A leucine sits on a helix of the protein with UniProt accession Q9YDZ1, about a turn from a proline and among glutamates, lysines and arginines. This greasy spot with its charged rim is the target site for a 95-residue minibinder.

Target: MVQGLPGEFEDYLYRVIASLYRYAERLVVVDYPSSPTRRSIDLIVSLPGSRVVLIKAIYDASLISKKEVEELSAVANSLGVSAVIIAERMGREDLLTGVVYDRYGVNMVNLETFENFVSGREEVYVTRYKDIYTVSISSEKLREKRLEKGLSLGHLAYMLKTSRKSIYEYERGVMSPSVEKAEKLVDILGEEILEPIDILTSPRKPVSKRDFDKPEEALVGEKLLELGFKVSHAKRTVVDLVAGRSGEEGVGSRIMIVVKRSREGRERMMSRIMKGVKMGSILSSSLYAVVNREEKSLIKDIDYTKTIVKDVREFINDVSRGRVEENEE

Starting binder: SPEELREAIERLYEAIRIVLEAWELEEQGRLEEAMEKYREAVRILEEVLKELEKVLPRIDSEEERKAVERVIEFLREAIELYLEFVEELEKQLGE

Co-folded model of the target and the binder:
Amino acid sequence: MVQGLPGEFEDYLYRVIASLYRYAERLVVVDYPSSPTRRSIDLIVSLPGSRVVLIKAIYDASLISKKEVEELSAVANSLGVSAVIIAERMGREDLLTGVVYDRYGVNMVNLETFENFVSGREEVYVTRYKDIYTVSISSEKLREKRLEKGLSLGHLAYMLKTSRKSIYEYERGVMSPSVEKAEKLVDILGEEILEPIDILTSPRKPVSKRDFDKPEEALVGEKLLELGFKVSHAKRTVVDLVAGRSGEEGVGSRIMIVVKRSREGRERMMSRIMKGVKMGSILSSSLYAVVNREEKSLIKDIDYTKTIVKDVREFINDVSRGRVEENEE
Amino acid sequence: SPEELREAIERLYEAIRIVLEAWELEEQGRLEEAMEKYREAVRILEEVLKELEKVLPRIDSEEERKAVERVIEFLREAIELYLEFVEELEKQLGE
């Protein structure tokens, strides 16, 4: 029984899960912390083409603060994966199908838009930021099609009831047309000028999260940074640290770490470890539990083939010697 | 006081890097040098802690006061942790 999840939040999350189950190769539910407005990640999905996506799923996106979205963004950036927010509205405004919204540098879409995109049923062309809706246009194809039709910048501007400068800026990629103007452009030049948006891109403004809560985390995090990892501290998900480093073919290694939190009991820590193992499996990452030597007895029931238990000294020695990257010992 | 907090955080991370240096020395079997580095890190943290404790009563902003209090708590925990490393080395050296 899921304690602390309001019925409205639980219903929407289950709708998203049921929908995405049909398209995902793998899906992991991240249900920690128990409050949906306090956790940064609700789902991790693996889509065809080896695309791993971290998902925040909430009916009303106004209930998620900047802190949760920044953590989602930072974790995705450190692990070299995509992030998206799936929501039906933002405060009093419903999210429109076929529109990509921005929430602190992370793409936000409604469920129907996401389904249409991942199924290949429909492409997405429209972005909203604040009060402005714009359409994604290929600058190259816009210029090409205008020239094929024998139209000058001034003639096209006249037809759109806009300025020569606006047309010039569209062709340079400096500005995107409004929906109204884009409809006119398509009527004149054809749909080929439209450029689909890939909603599963990396976060645009990732924030490095080096605000560690504990000295053990700071030591581990700083050592991983010295070794060339991107590192993020997480406070609103099952793990405390995530780290990633690119290899020659894109993904070199991923590390996820649970550290015992202040006043955390054995059962809560074990719960986070077990949930972190599931998160690690879809990310092809082992989970480390970093505890002091006295605390090792607290977690004696774990499956050591899936979780690597170390104290801070042992962990730093392992990463310094490259043992984490081999992940075979 | 935001400048003072930023400077304190910079010194805190300097001490962490010194601890990592001590770790390297310890791995090389240079235990006395490692112990001196751990002690150096602790001295830095104690200095920063004293500085922040002097500043804390003069802070009017509740938000700034809470931020400084969080760093003070971190410093105390770090000092305790690094002193444990020193104690371990002292046992190993027979001192």

Every structure here is modelled, and every verdict on binding is a computed prediction, not a measurement.

The leucine is the target's Leu219. At the start, the binder surrounds it with Ile16, Val19 and Leu20 from helix 1, and Tyr82 and Phe85 from helix 3. Around the rim, binder glutamates pair with positively charged target residues.

Step 1 is Leu12Phe/Trp23Phe/Tyr82Trp, and predicted target engagement improves greatly over the start. On helix 1, Phe12 reaches target Ala218, where Leu12 had no steady partner. Phe23 keeps the tryptophan's contacts with target Val312, Arg313 and Ile316 and adds Leu219. However, binder Leu20 loses Leu219, and Trp82 only grazes it. The smaller ring at 23 may fit this nonpolar patch better, though no edit can be credited alone. All three carry forward.

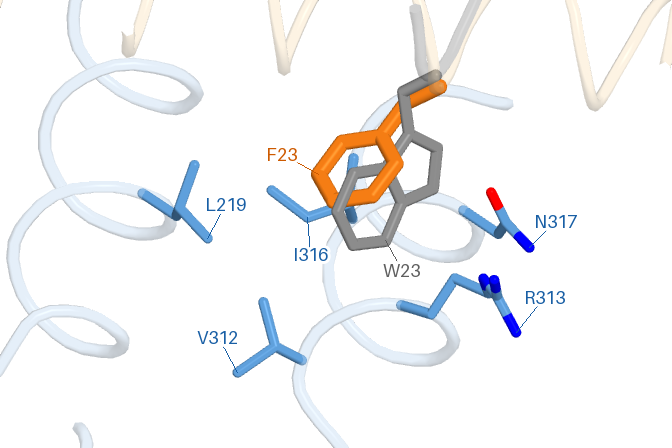
Trp23Phe, with the old side chain gray, the new one orange, and target Leu219, Val312, Arg313 and Ile316 blue. Only one of the repeated predictions is pictured each time, with dashes for its possible hydrogen bonds; the text follows the consensus of the predictions, so the two can differ.

With Glu24Tyr/Phe85Gln/Glu88Thr in step 2, binding is expected to fall far below the best design so far. Position 24 gives up salt bridges to target Lys223 and Arg323, and position 88 its bridge to Arg293. Phe85 lay against target Leu219 and Arg313, whereas Gln85 merely brushes Arg313. Losing charge pairs and a hydrophobic ring together probably explains the drop, and the edits are discarded.

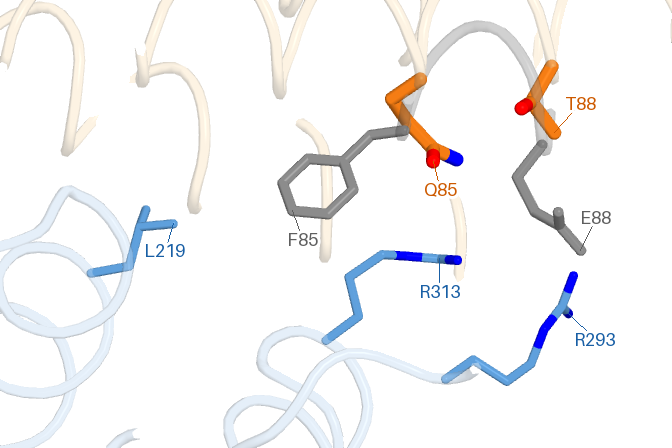
Phe85Gln/Glu88Thr beside target Leu219, Arg293 and Arg313.

Under step 3's Phe12Tyr/Ile16Tyr/Glu26Asp/Glu88Gln, predicted affinity moves sharply downward. The binder no longer has a reliable placement, so its new contacts cannot be read. Ile16 had nestled against target Ala218, Leu219 and Glu222, where tyrosine may be too bulky. Shortening Glu26 and neutralizing Glu88 could also weaken their salt bridges to target Arg313 and Arg293. Nothing is kept.

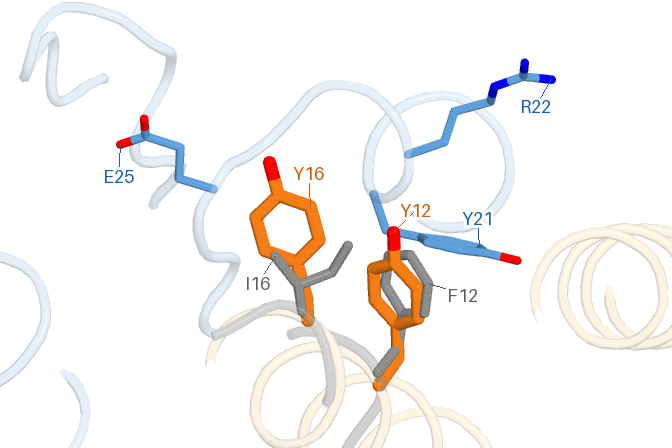
Phe12Tyr/Ile16Tyr, with the old binder laid onto the new pose, near target Tyr21, Arg22 and Glu25.

Per the model, step 4's Phe12Ile/Lys66Glu/Trp82Tyr/Phe85Tyr probably enhances recognition of the target. Position 12 trades target Ala218 for Phe212, and the restored Tyr82 settles against Leu219, as does binder Leu20. Tyr85 keeps target Arg313 but leaves Leu219, while position 66 has no lasting contact either way. Repacking around the central leucine may be what helps, and the result suggests that Phe12 and Trp82 were dispensable. This becomes the best design so far.

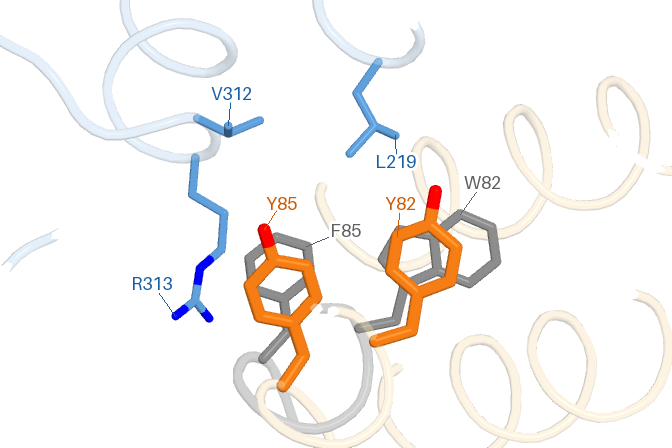
Trp82Tyr/Phe85Tyr with target Leu219, Val312 and Arg313.

In step 5, the computed effect of Tyr13Lys/Glu27Asn/Ala78Ile/Leu81His on binding is strongly negative. No trustworthy pose emerges, leaving only the old contacts as clues. Tyr13 had rested on target Arg210, Phe212 and Glu222, and Glu27 had bonded to Asn317 and Arg321. On helix 3, Ala78 and Leu81 had met target Pro215 and Glu216. A lost ring, a lost charge or crowding at the proline could each contribute. The edits are dropped.

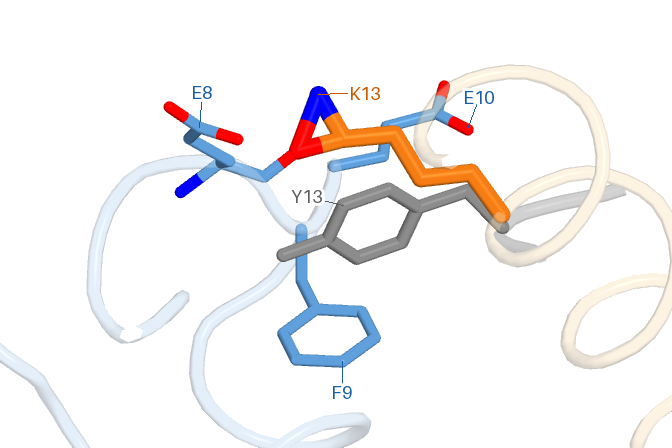
Tyr13Lys, with the old binder overlaid on the new pose, near target Glu8, Phe9 and Glu10.

Step 6 puts Glu24Asp/Glu26Trp/Phe74Arg in the binding region, and is predicted to disfavor binding heavily. Again the model cannot place the binder with confidence. Phe74 had covered the target's stretch from Phe212 to Pro215, plus Ala218, a job for which a flexible, charged arginine seems ill suited. The other edits shorten the partner of target Lys223 and remove a partner of Arg313. This set is also discarded.

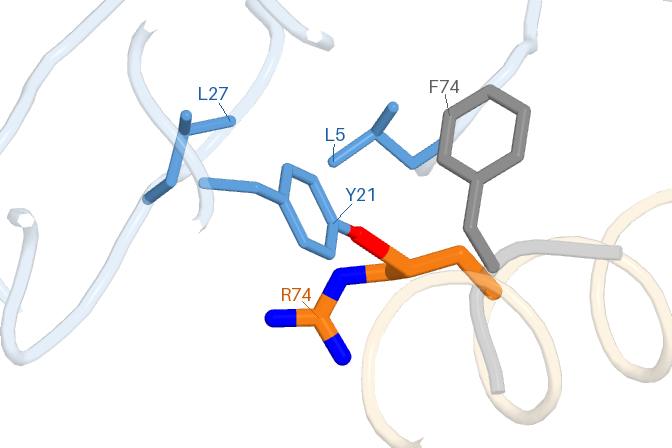
Phe74Arg, with the old binder overlaid on the new pose, near target Leu5, Tyr21 and Leu27.

Step 7 is Val19Ile/Glu66Lys/Arg70Glu/Tyr85Phe, and modelled engagement improves slightly. Ile19 stays on target Leu219 with one more carbon. Position 85 shifts from target Arg313 to Val312, which binder Phe23 releases. Position 70 loses a faint touch on target Asp213, and 66 remains out of contact. A somewhat snugger hydrophobic center could explain the small gain. All four edits carry forward.

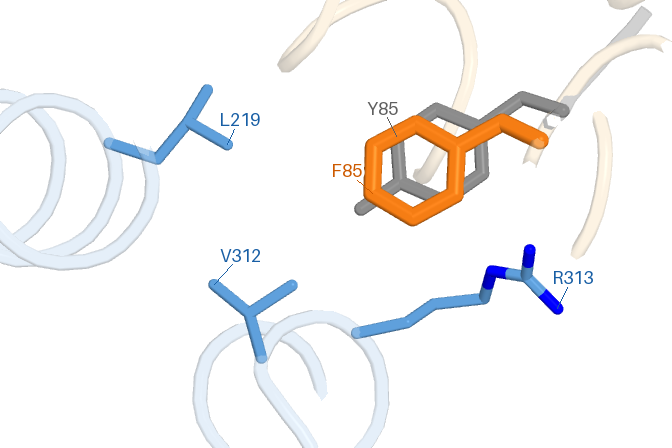
Tyr85Phe beside target Leu219, Val312 and Arg313.

With Leu25Arg in step 8, binding is expected to stay level with the best design so far. Neither side chain at this helix 1 position holds a contact with the target, and the shifts elsewhere apparently add up to little. Leu25 stays.

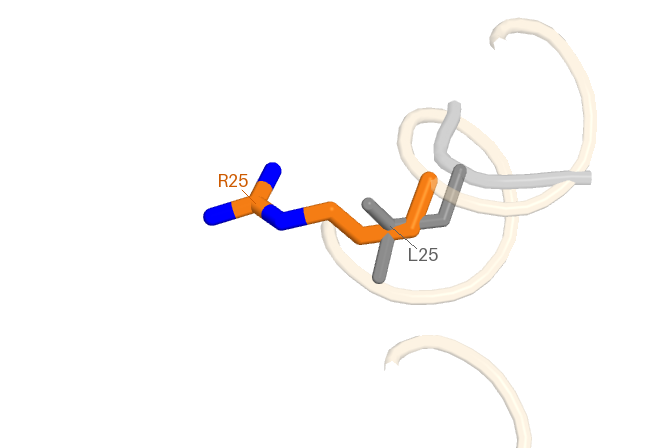
Leu25Arg, with no target residue near enough to draw.

Under Ile16Met in step 9, predicted affinity hardly moves. Methionine keeps target Ala218 and Leu219 but lets go of Glu222, while binder Phe23 regains Val312 and Phe85 regains Leu219. A flexible aliphatic chain seems to serve about as well as a branched one here. Ile16 is retained.

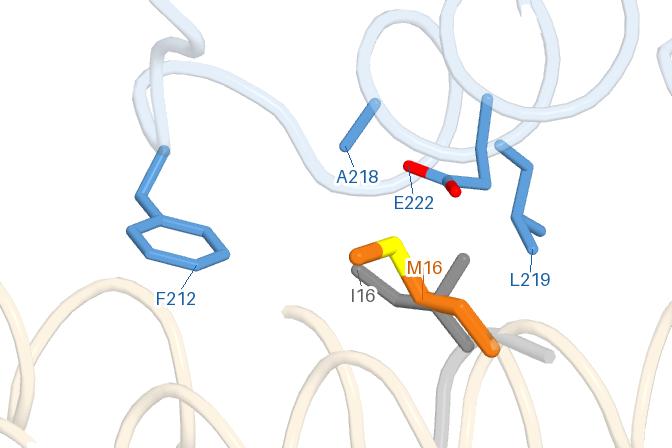
Ile16Met among target Phe212, Ala218, Leu219 and Glu222.

Per the model, step 10's Glu21Arg/Phe74Tyr probably enhances recognition a little. Tyr74 preserves the ring's contacts with target Phe212, Lys214 and Pro215, though not Ala218. Position 21 has no steady partner before or after. Elsewhere, binder Glu24 pairs with target Lys223 and Phe85 meets Leu219. The edited residues' own contacts do not explain the gain, which may be indirect. Both edits are kept.

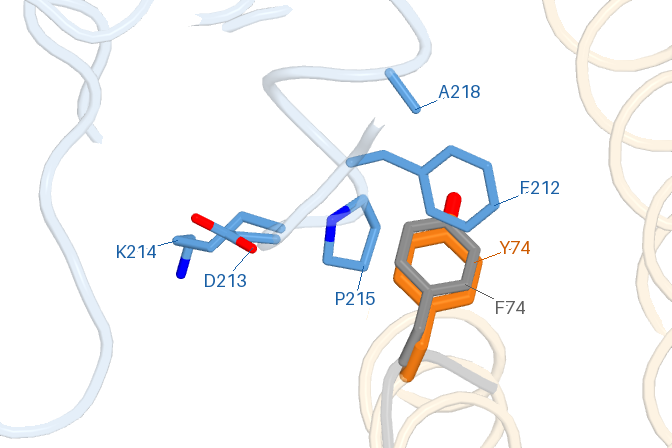
Phe74Tyr against target Phe212, Lys214, Pro215 and Ala218.

In step 11, the predicted effect of Ile19Val/Ala67Tyr/Leu93Arg is neutral. Val19 still touches target Leu219, and position 93 remains away from the interface. Unlike alanine, Tyr67 reaches from helix 3 to target Lys209 and hydrogen bonds to the backbone of Arg210. Such a bond on a loop may simply replace one to water, or the smaller valine may offset it. The edits are not adopted.

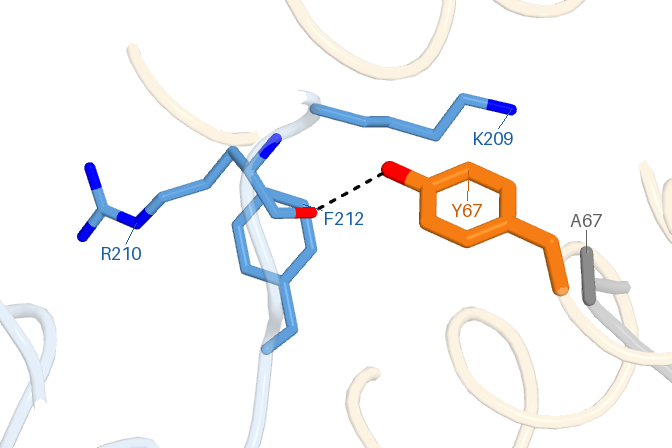
Ala67Tyr near target Lys209, Arg210 and Phe212.

Step 12, Arg6Glu, has a neutral influence on modelled binding. This position, early in helix 1, makes no steady target contact with either charge. Salt bridges appear from binder Arg17 to target Glu222 and from binder Glu88 to target Arg293, without evident benefit. Arg6 stays.

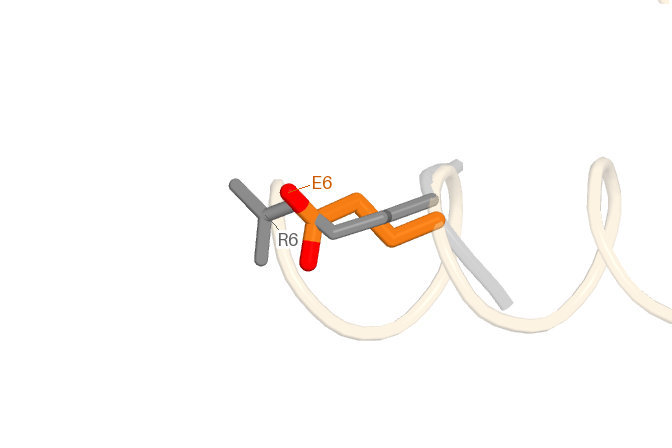
Arg6Glu, with no target residue within drawing distance.

Step 13 is Leu20Ile/Ala67Tyr/Leu93Arg, and predicted engagement is comparable to the best design so far. Ile20 holds target Glu222 and Lys223 but loses the leucine's reach to Leu219 and Ile316. Tyr67 again bonds to the backbone of target Arg210, and Arg93 again finds no partner. Gains at the edge may balance losses at the center, or both may be small. None of the edits is kept.

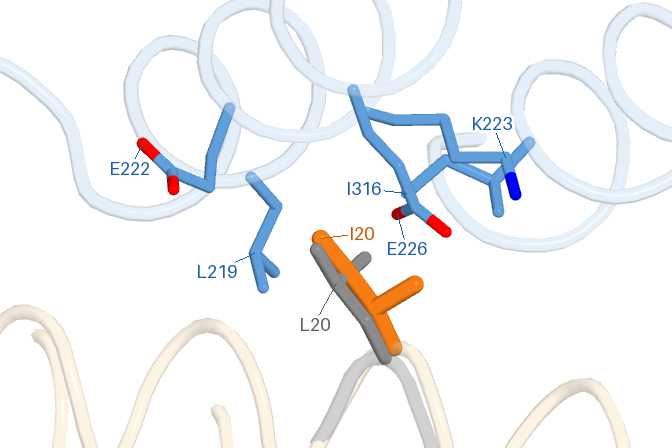
Leu20Ile with target Leu219, Glu222, Lys223 and Ile316.

With Glu77Tyr/Leu81Asn/Tyr82Phe in step 14, binding is expected to stay about level. Glu77 touched only target Pro215, whereas Tyr77 spreads across Lys214 to Glu216 and hydrogen bonds to Glu216 and Asn292. Asn81 surrenders most of the leucine's contact with target Pro215 and Glu216, while Phe82 sits more fully on Leu219. These trades along helix 3 seem to cancel, and the edits are left behind.

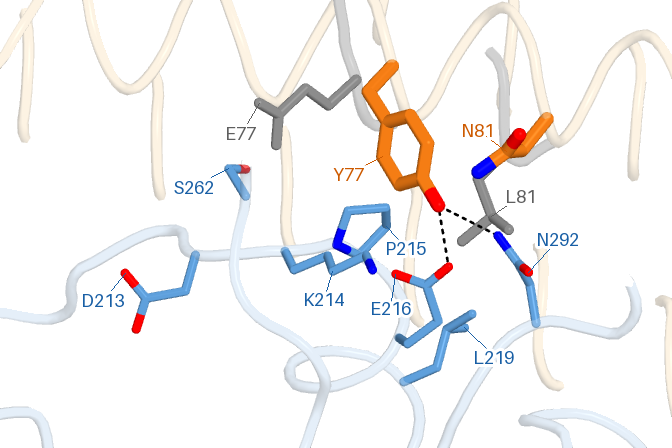
Glu77Tyr/Leu81Asn near target Lys214, Pro215, Glu216 and Asn292.

The best design overall is the one from step 10, with a confidently modelled interface and far better predicted binding than the start. Its net edits are Leu12Ile/Val19Ile/Glu21Arg/Trp23Phe/Arg70Glu/Phe74Tyr.

Final binder: SPEELREAIERIYEAIRIILRAFELEEQGRLEEAMEKYREAVRILEEVLKELEKVLPRIDSEEERKAVEEVIEYLREAIELYLEFVEELEKQLGE

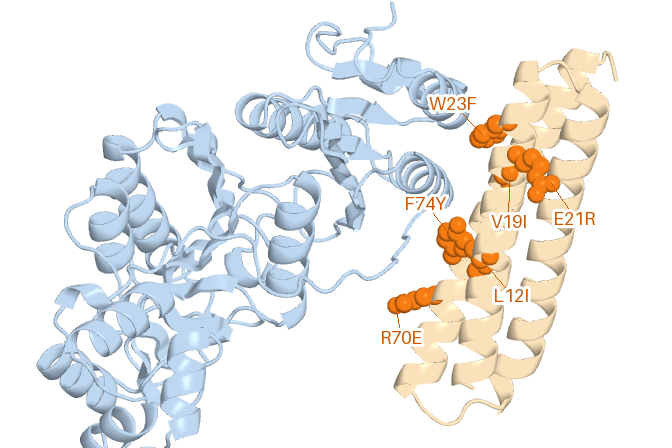
The whole final complex, with the target pale blue, the binder pale orange, and side chains that differ from the start as orange spheres.

The predictions favor a binder that wraps target Leu219 in nonpolar side chains: isoleucine or methionine at 16, isoleucine or valine at 19, and leucine at 20, where isoleucine also appears tolerated. Beside them, the better designs carry phenylalanine at 23 and phenylalanine or tyrosine at 85, facing the target helix that bears Val312, Arg313 and Ile316. Toward target Phe212 and Pro215, they keep aromatic rings at 13 and 74 and a small alanine at 78. On the rim, binder glutamates 24, 26 and 27 answer target Lys223, Arg313 and Arg321.

The predictions argue against swapping those rings for polar or charged side chains, stripping the rim glutamates, or forcing bulk into 16 or 78, although each warning comes from edits made in groups. Extra hydrogen bonds at the edge and lone charge changes away from the interface bring no clear predicted gain.